# A nanobody against a Saccharomycetales ferroxidase

## The starting design and its footprint

The target is a ferroxidase from Saccharomycetales, possibly a single domain of it. All structures and outcomes here are computed predictions, not laboratory measurements.

Target sequence: MGSMMSTRFESIASSTTGQNIPESVLNLKQDDYRRLADDTLELISTDLEDFFEDKNILDADVENSAGILTINTTKGIYVINKQPPNKQLWLSSPLSGPKRFDYLDKQWKCMRNNRKLYDILKEEVNQIFGDFQFSEEF

Starting nanobody: QVQLQESGGGLVQAGGSLRLSCAASGNSISNDYMGWYRQAPGKEREFVAAIVIGDITNYADSVKGRFTISRDNAKNTVYLQMNSLKPEDTAVYYCASIPRDYWGQGTQVTVSS

Residues are numbered sequentially along each chain, not by an antibody scheme.

The binder lies across a sheet of target strands. Y33 in CDR1 hydrogen-bonds to target N81 and nestles among W90, L91, S92 and P98. In CDR2, V52 and I56 cover target V79 and its neighbours, while N58 hydrogen-bonds to target S92 and the I77 backbone. In CDR3, I98 meets target P98, P99 rests against target W90 and R100, and D101 forms a salt bridge with target R112. Framework residues F47 and D61 reach target P98 and K75, respectively.

## CDR1 and CDR2 across the sheet

Step 1 makes Y33E and N58D, and the variant scores far below the start. It has no reliable placement on the target. Replacing a well-surrounded ring and a neutral amide with acids may cost both packing and hydrogen bonds, though the two edits cannot be separated.

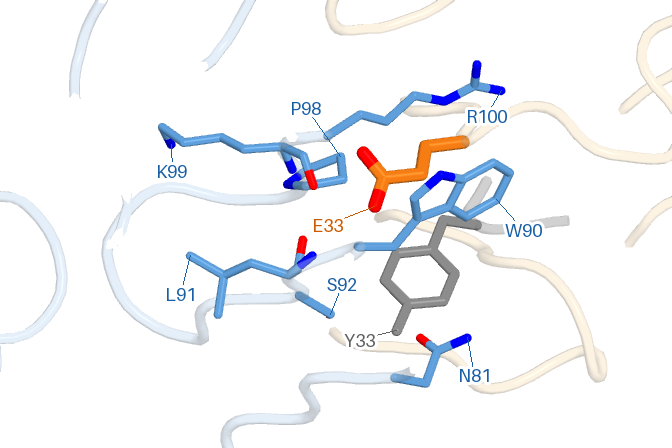
Y33E near target N81, W90 and P98, with the old side chain gray, the new one orange and target residues blue. Only one of the repeated predictions is pictured each time, with dashes for its possible hydrogen bonds; a bond that most other predictions lack is treated as absent in the text.

Step 2 combines N31G, V52W, I56V and Y102L, giving a much poorer predicted binder. No dependable binding position emerges. Binder N31 and Y102 have little or no target contact to lose, so suspicion falls on CDR2, where tryptophan may crowd target V79 and S92, and valine offers target I77 less surface.

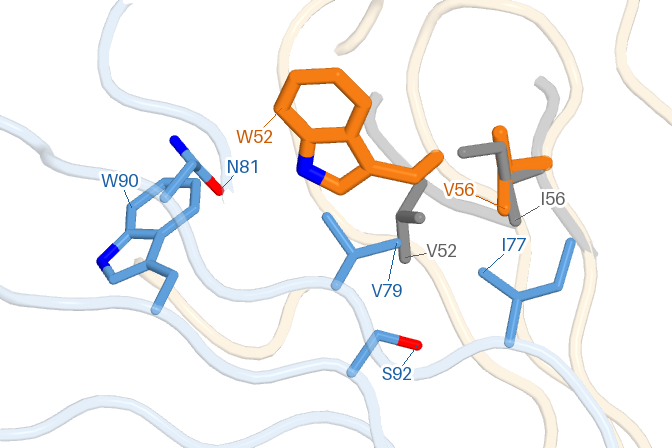
V52W and I56V laid onto the earlier pose, near target I77, V79 and S92.

Step 3 tries I29L, N31S, M34N and R100Y, and comes out about level with the start in the prediction. Binder positions 29 and 34 stay off the target, S31 grazes target W90 as asparagine does, and Y100 loses the arginine's faint contacts. The binder shifts, and its Y33 gains a hydrogen bond to the target's W90 backbone. The edits are not kept.

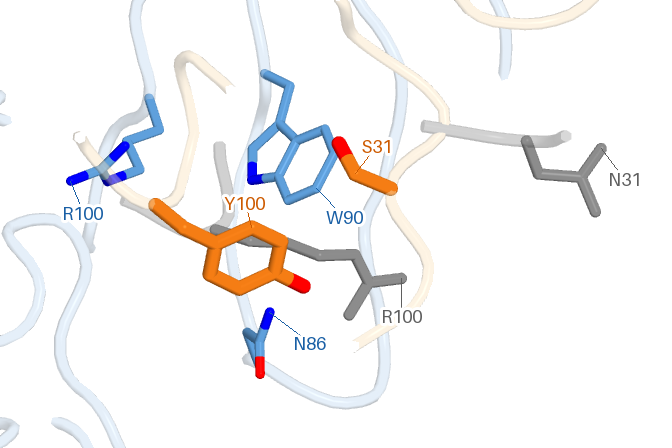
R100Y and N31S beside target N86, W90 and R100.

Step 4 pairs Y33E with P99R and is expected to reduce affinity sharply. The binder's position becomes uncertain. Both original side chains lean on target W90, and charged, flexible replacements plausibly suit its flat aromatic surface poorly.

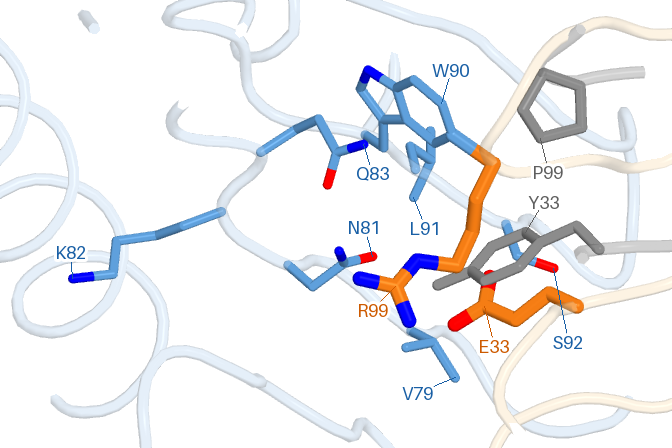
Y33E and P99R with target N81, Q83 and W90.

Step 5, V52Y with N58H, falls far behind in the prediction. The complex is too uncertain to read new contacts from. Both edits put rings where compact side chains fit against target V79, S92 and P94, so crowding and loss of the asparagine's hydrogen bonds are possible causes.

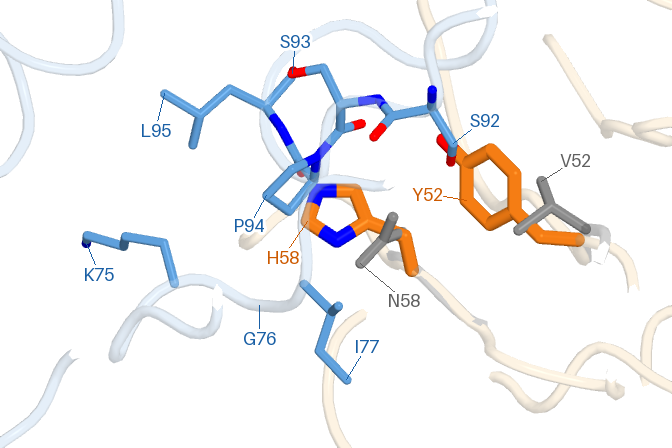
N58H and V52Y laid onto the earlier pose, near target I77, S92 and P94.

Step 6 introduces N31D and G54L, and the variant is predicted to bind more tightly. Binder position 31 still only brushes target W90, and position 54 has no consistent partner before or after, so the contacts do not explain the gain. Both edits carry forward in the best design so far.

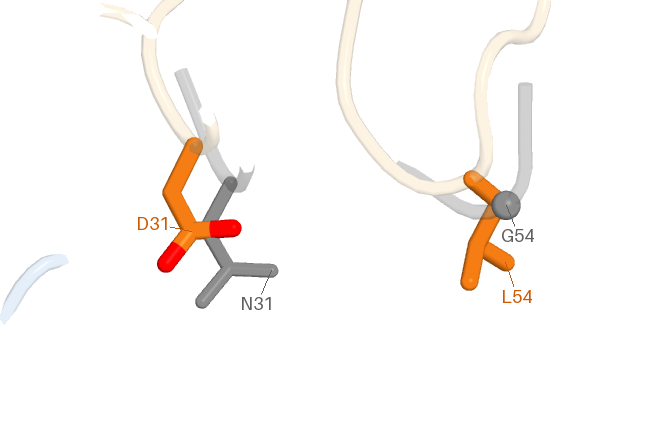
N31D and G54L, with no target residue close enough to draw.

## CDR3 and the target's W90, R100 and R112

Step 7 adds P99W and R100D and scores above the best design so far. Binder W99 keeps the contact with target W90 and the backbone hydrogen bond to target R100, and also reaches target N86. Binder D100 gives up the arginine's contact with W90. As the pose shifts, binder I98 gains contact with target W90 and R100, including a backbone hydrogen bond to the latter. The broader packing may help, as may removing a positive charge near the target's arginines. Both edits are kept.

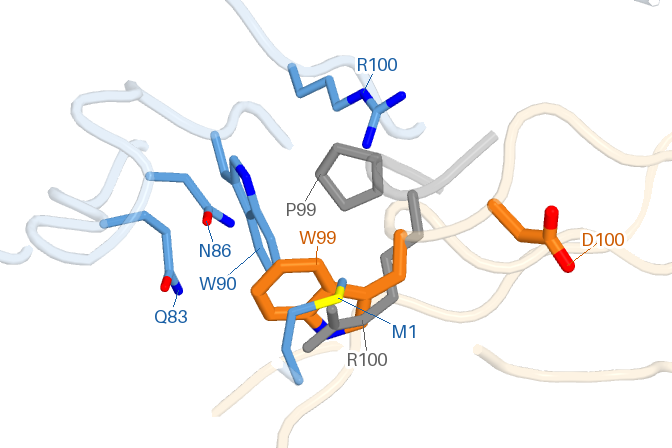
P99W and R100D near target N86, W90 and R100, with the old binder laid onto the new pose.

Step 8 makes S28T, Y33D, W99P and D100Y, and is predicted to bind far more weakly. No clear docking arrangement remains. Binder S28 and D100 have no steady contacts to lose, and P99 is tolerated in the start, which points tentatively to the short acid replacing Y33 against target N81 and W90.

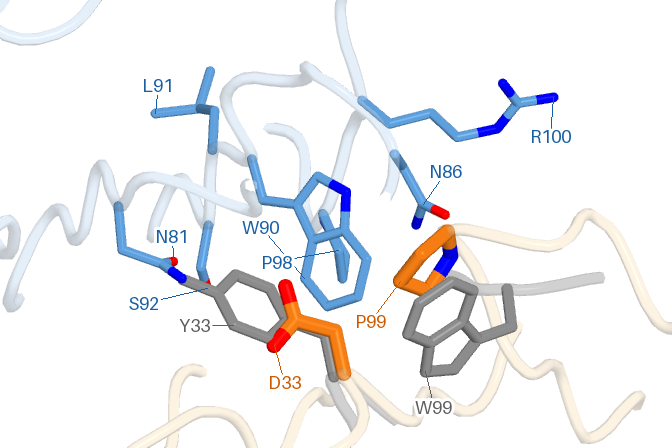
Y33D and W99P among target N81, N86, W90 and P98.

Step 9 brings together Y33I, Y59N, I98V and D101N, and scores far below the best design so far. The variant cannot be placed with confidence. Binder Y59 only skims target P94, but the other edits remove the ring at 33, shorten I98 beside target W90 and P98, and neutralize the acid that pairs with target R100 and R112. Any of these could matter.

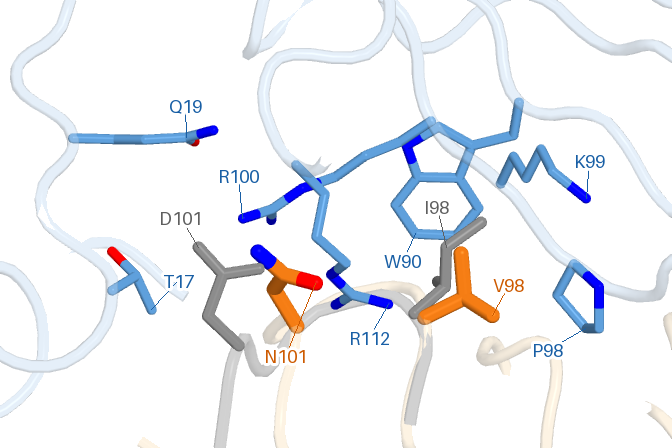
D101N and I98V laid onto the earlier pose, near target P98, R100 and R112.

Step 10 makes I29F, M34N, I98L and W99P, a set expected to enhance affinity. Binder F29 and N34 stay off the target. L98 narrows its contacts to target P98, while the restored P99 lies against target P98 and R100 and forms a backbone hydrogen bond to target R112.

The binder also resettles. Its D32 meets target W90, L54 reaches target I68, N58 adds target G76, and D100 now pairs with target R100. Binder Y33 loses its hydrogen bond to N81 and its contacts with W90 and L91, but keeps P98. The gain may come from this new seating, with no single edit isolated. All four carry forward.

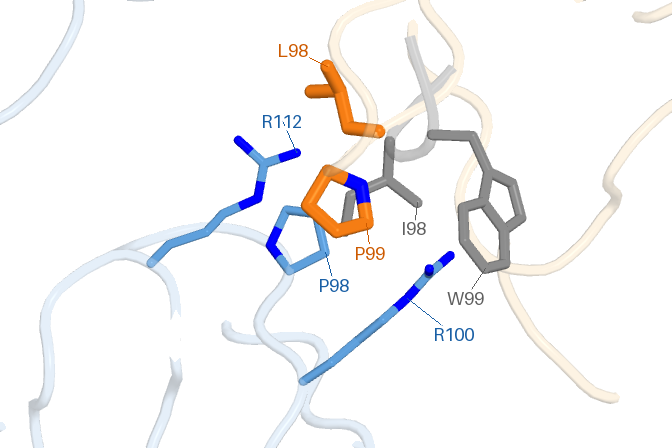
W99P and I98L near target P98, R100 and R112, with the old binder laid onto the new pose.

Step 11 tries D32Q, V52Y, I53W and P99D, producing a much poorer predicted binder. Its orientation on the target is unresolved. Large rings in CDR2 may overfill the space by target V79, and aspartate lacks the proline ring that sits against target P98 and R100. The edit at 32 could also disturb the contact with target W90.

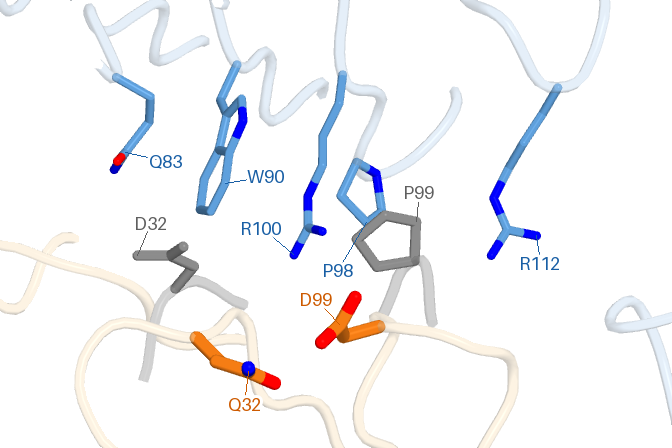
P99D and D32Q laid onto the earlier pose, near target W90, P98 and R100.

Step 12, L98Y with P99T, comes out far behind in the prediction. Binder Y98 gains hydrogen bonds to target R100 and the P98 backbone, but T99 hardly reaches R100 and loses the bond to target R112. In the shifted pose, binder D100 loses its salt bridge and N58 leaves target G76. The tyrosine's new bonds apparently do not repay these losses.

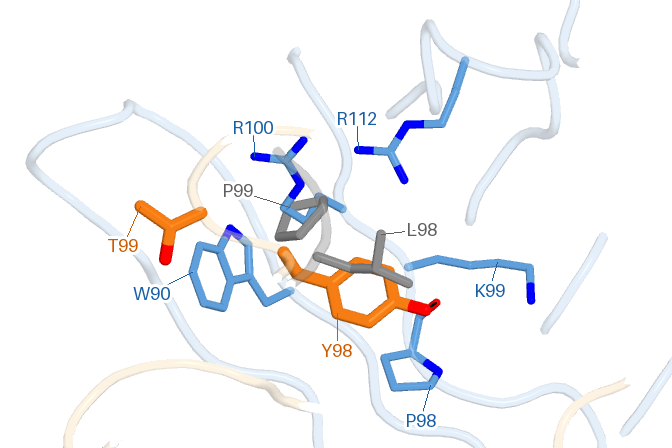
L98Y and P99T near target P98, R100 and R112, with the old binder laid onto the new pose.

## Binder position 33 and the surrounding loops

Step 13 combines Y33L, I53V, L54Y and D101K, and is expected to reduce affinity greatly. Binder L33 touches target W90 and P98, and V53 and Y54 both meet target I68. Binder K101 lies against target R100, the salt bridge to R112 is gone, and the shifted P99 loses its bond to R112 too. Reversing the charge beside the target's arginines is a likely contributor.

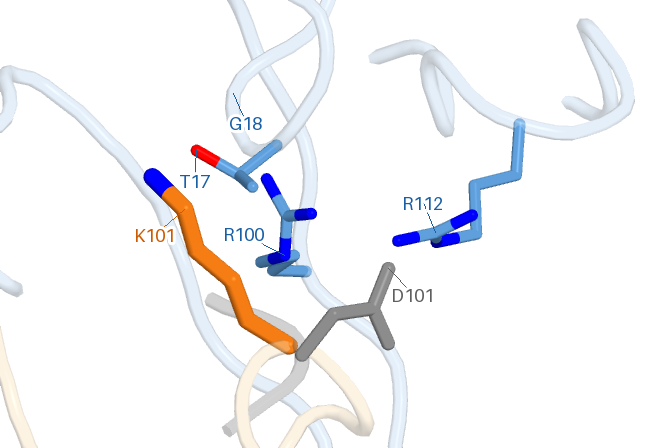
D101K near target T17, R100 and R112, with the old binder laid onto the new pose.

Step 14 makes D32E, I56S, N58T and P99Q, and the variant is predicted to bind much more weakly. No trustworthy arrangement is found. Serine offers little nonpolar cover for target I77 and V79, threonine may not reach the I77 backbone as asparagine does, and glutamine gives up proline's rigidity in CDR3.

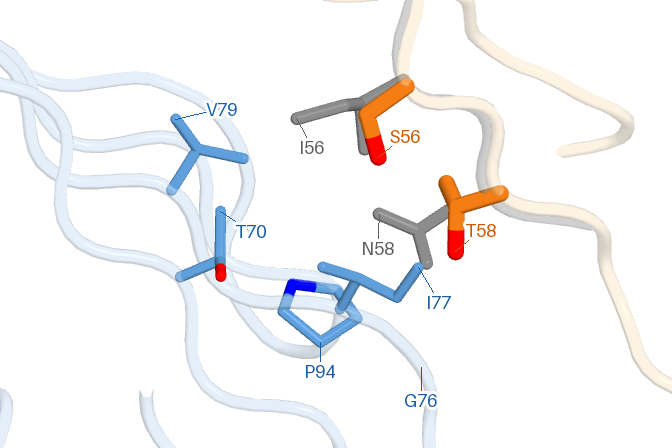
N58T and I56S laid onto the earlier pose, near target G76, I77, V79 and P94.

Step 15 pairs Y33D with D100Y and scores far below the best design so far. Binder position 33 trades target P98 for W90, and position 100 trades its salt bridge with target R100 for a hydrogen bond to target N86. The shifted binder gains a salt bridge from D61 to target K75, but its D32 leaves W90 and its P99 leaves P98. Uncovering P98 and unpairing R100 may outweigh the gains.

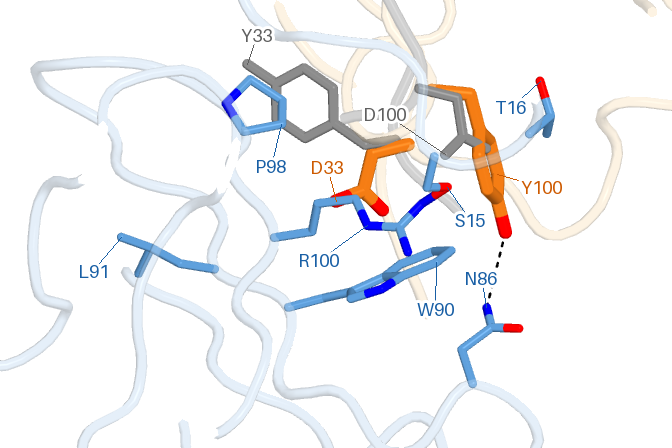
D100Y and Y33D near target N86, W90, P98 and R100, with the old binder laid onto the new pose.

Step 16, Y33V with V52A, yields a far poorer predicted binder. The smaller side chains still touch target P98 and V79, respectively, but the pose changes. The binder's framework gains contact with target S96 through P98, while its P99 loses both P98 and the bond to target R112. The original side chains may hold the binder at a spacing that suits CDR3.

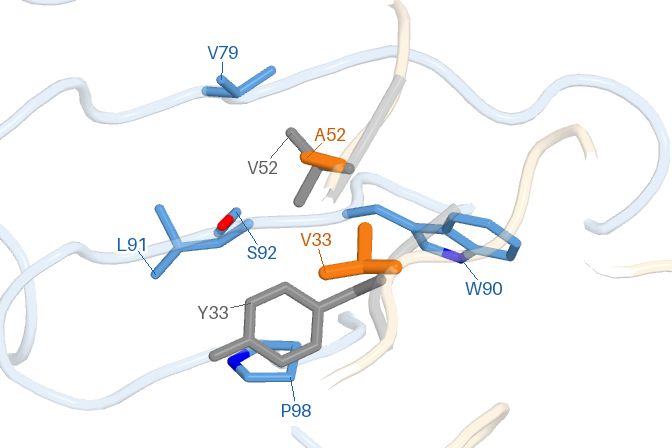
Y33V and V52A near target V79, W90 and P98, with the old binder laid onto the new pose.

Step 17 introduces Y33F and I53Y and lands far behind in the prediction. Binder F33 retains target P98, and Y53 sits against target I68 and N81, which isoleucine only grazes. The pose moves, but the contacts do not explain the drop. The missing hydroxyl, the added bulk or both could be responsible.

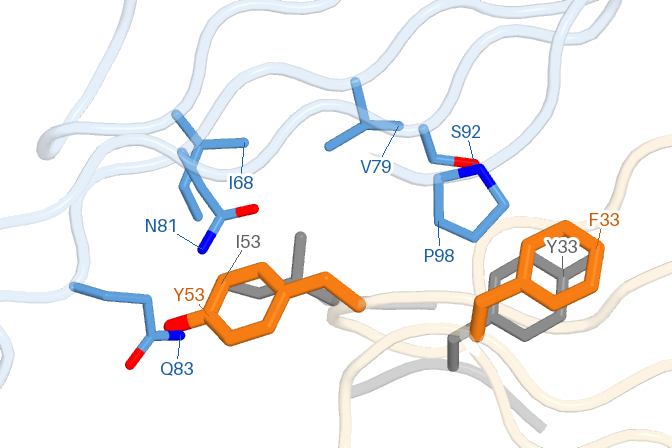
I53Y and Y33F with target I68, N81 and P98.

Step 18 makes L98F and D100W and scores below the best design so far. Binder position 98 moves from target P98 to W90. Binder W100 gives up the salt bridge, covers target P98 and takes over the backbone bond to target R112 from P99, while Y33 regains its hydrogen bond to target N81. This rearranged packing seems not to make up for the lost charge pair.

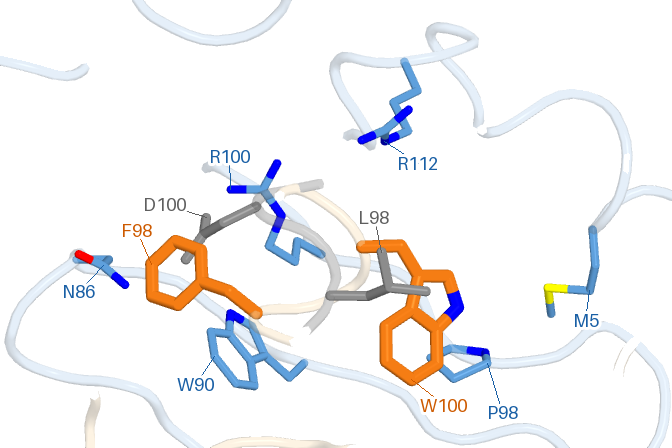
D100W and L98F near target W90, P98, R100 and R112, with the old binder laid onto the new pose.

## The whole interface

The best design overall comes from step 10 and differs from the start by I29F, N31D, M34N, G54L, I98L and R100D. It is a far better predicted binder than the start, with a confidently modelled interface.

Final nanobody: QVQLQESGGGLVQAGGSLRLSCAASGNSFSDDYNGWYRQAPGKEREFVAAIVILDITNYADSVKGRFTISRDNAKNTVYLQMNSLKPEDTAVYYCASLPDDYWGQGTQVTVSS

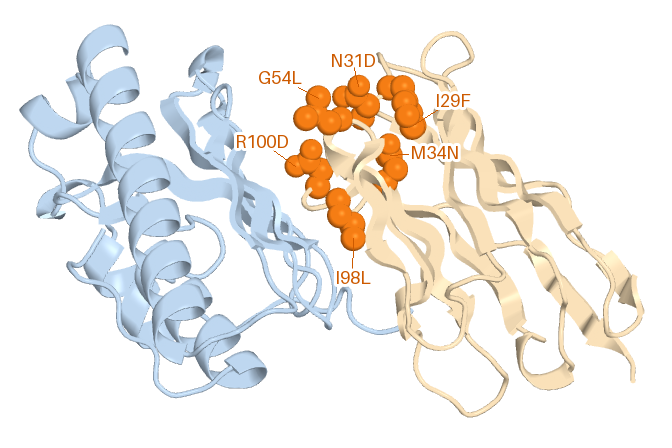
The final complex, with the target pale blue, the binder pale orange and side chains that differ from the start as orange spheres.

The predictions favor a binder that covers the target's nonpolar patches and offers acids to its arginines. Because every step changes several residues, the preference at each position is an inference.

Over the sheet, they favor aliphatic side chains in CDR2: V52 on target V79, L54 on target I68, and I56 on target I77 and V79, with the amide of N58 bonding to the target's I77 backbone. Binder D32 meets target W90. Tyrosine is preferred at 33, over target P98, since every variant that replaces it falls far behind, even one with phenylalanine.

In CDR3, they favor L98 and P99 around target P98, followed by D100 and D101 paired with target R100 and R112. Tryptophan at 99 also suits the target, in a different pose.

The predictions argue against acids or smaller side chains at binder position 33, large rings at 52 or 53, replacing N58, polar or charged side chains at 99, and giving up either CDR3 acid. Extra contacts alone are a poor guide, especially when they come with a shift that loosens CDR3's hold on the target's arginines.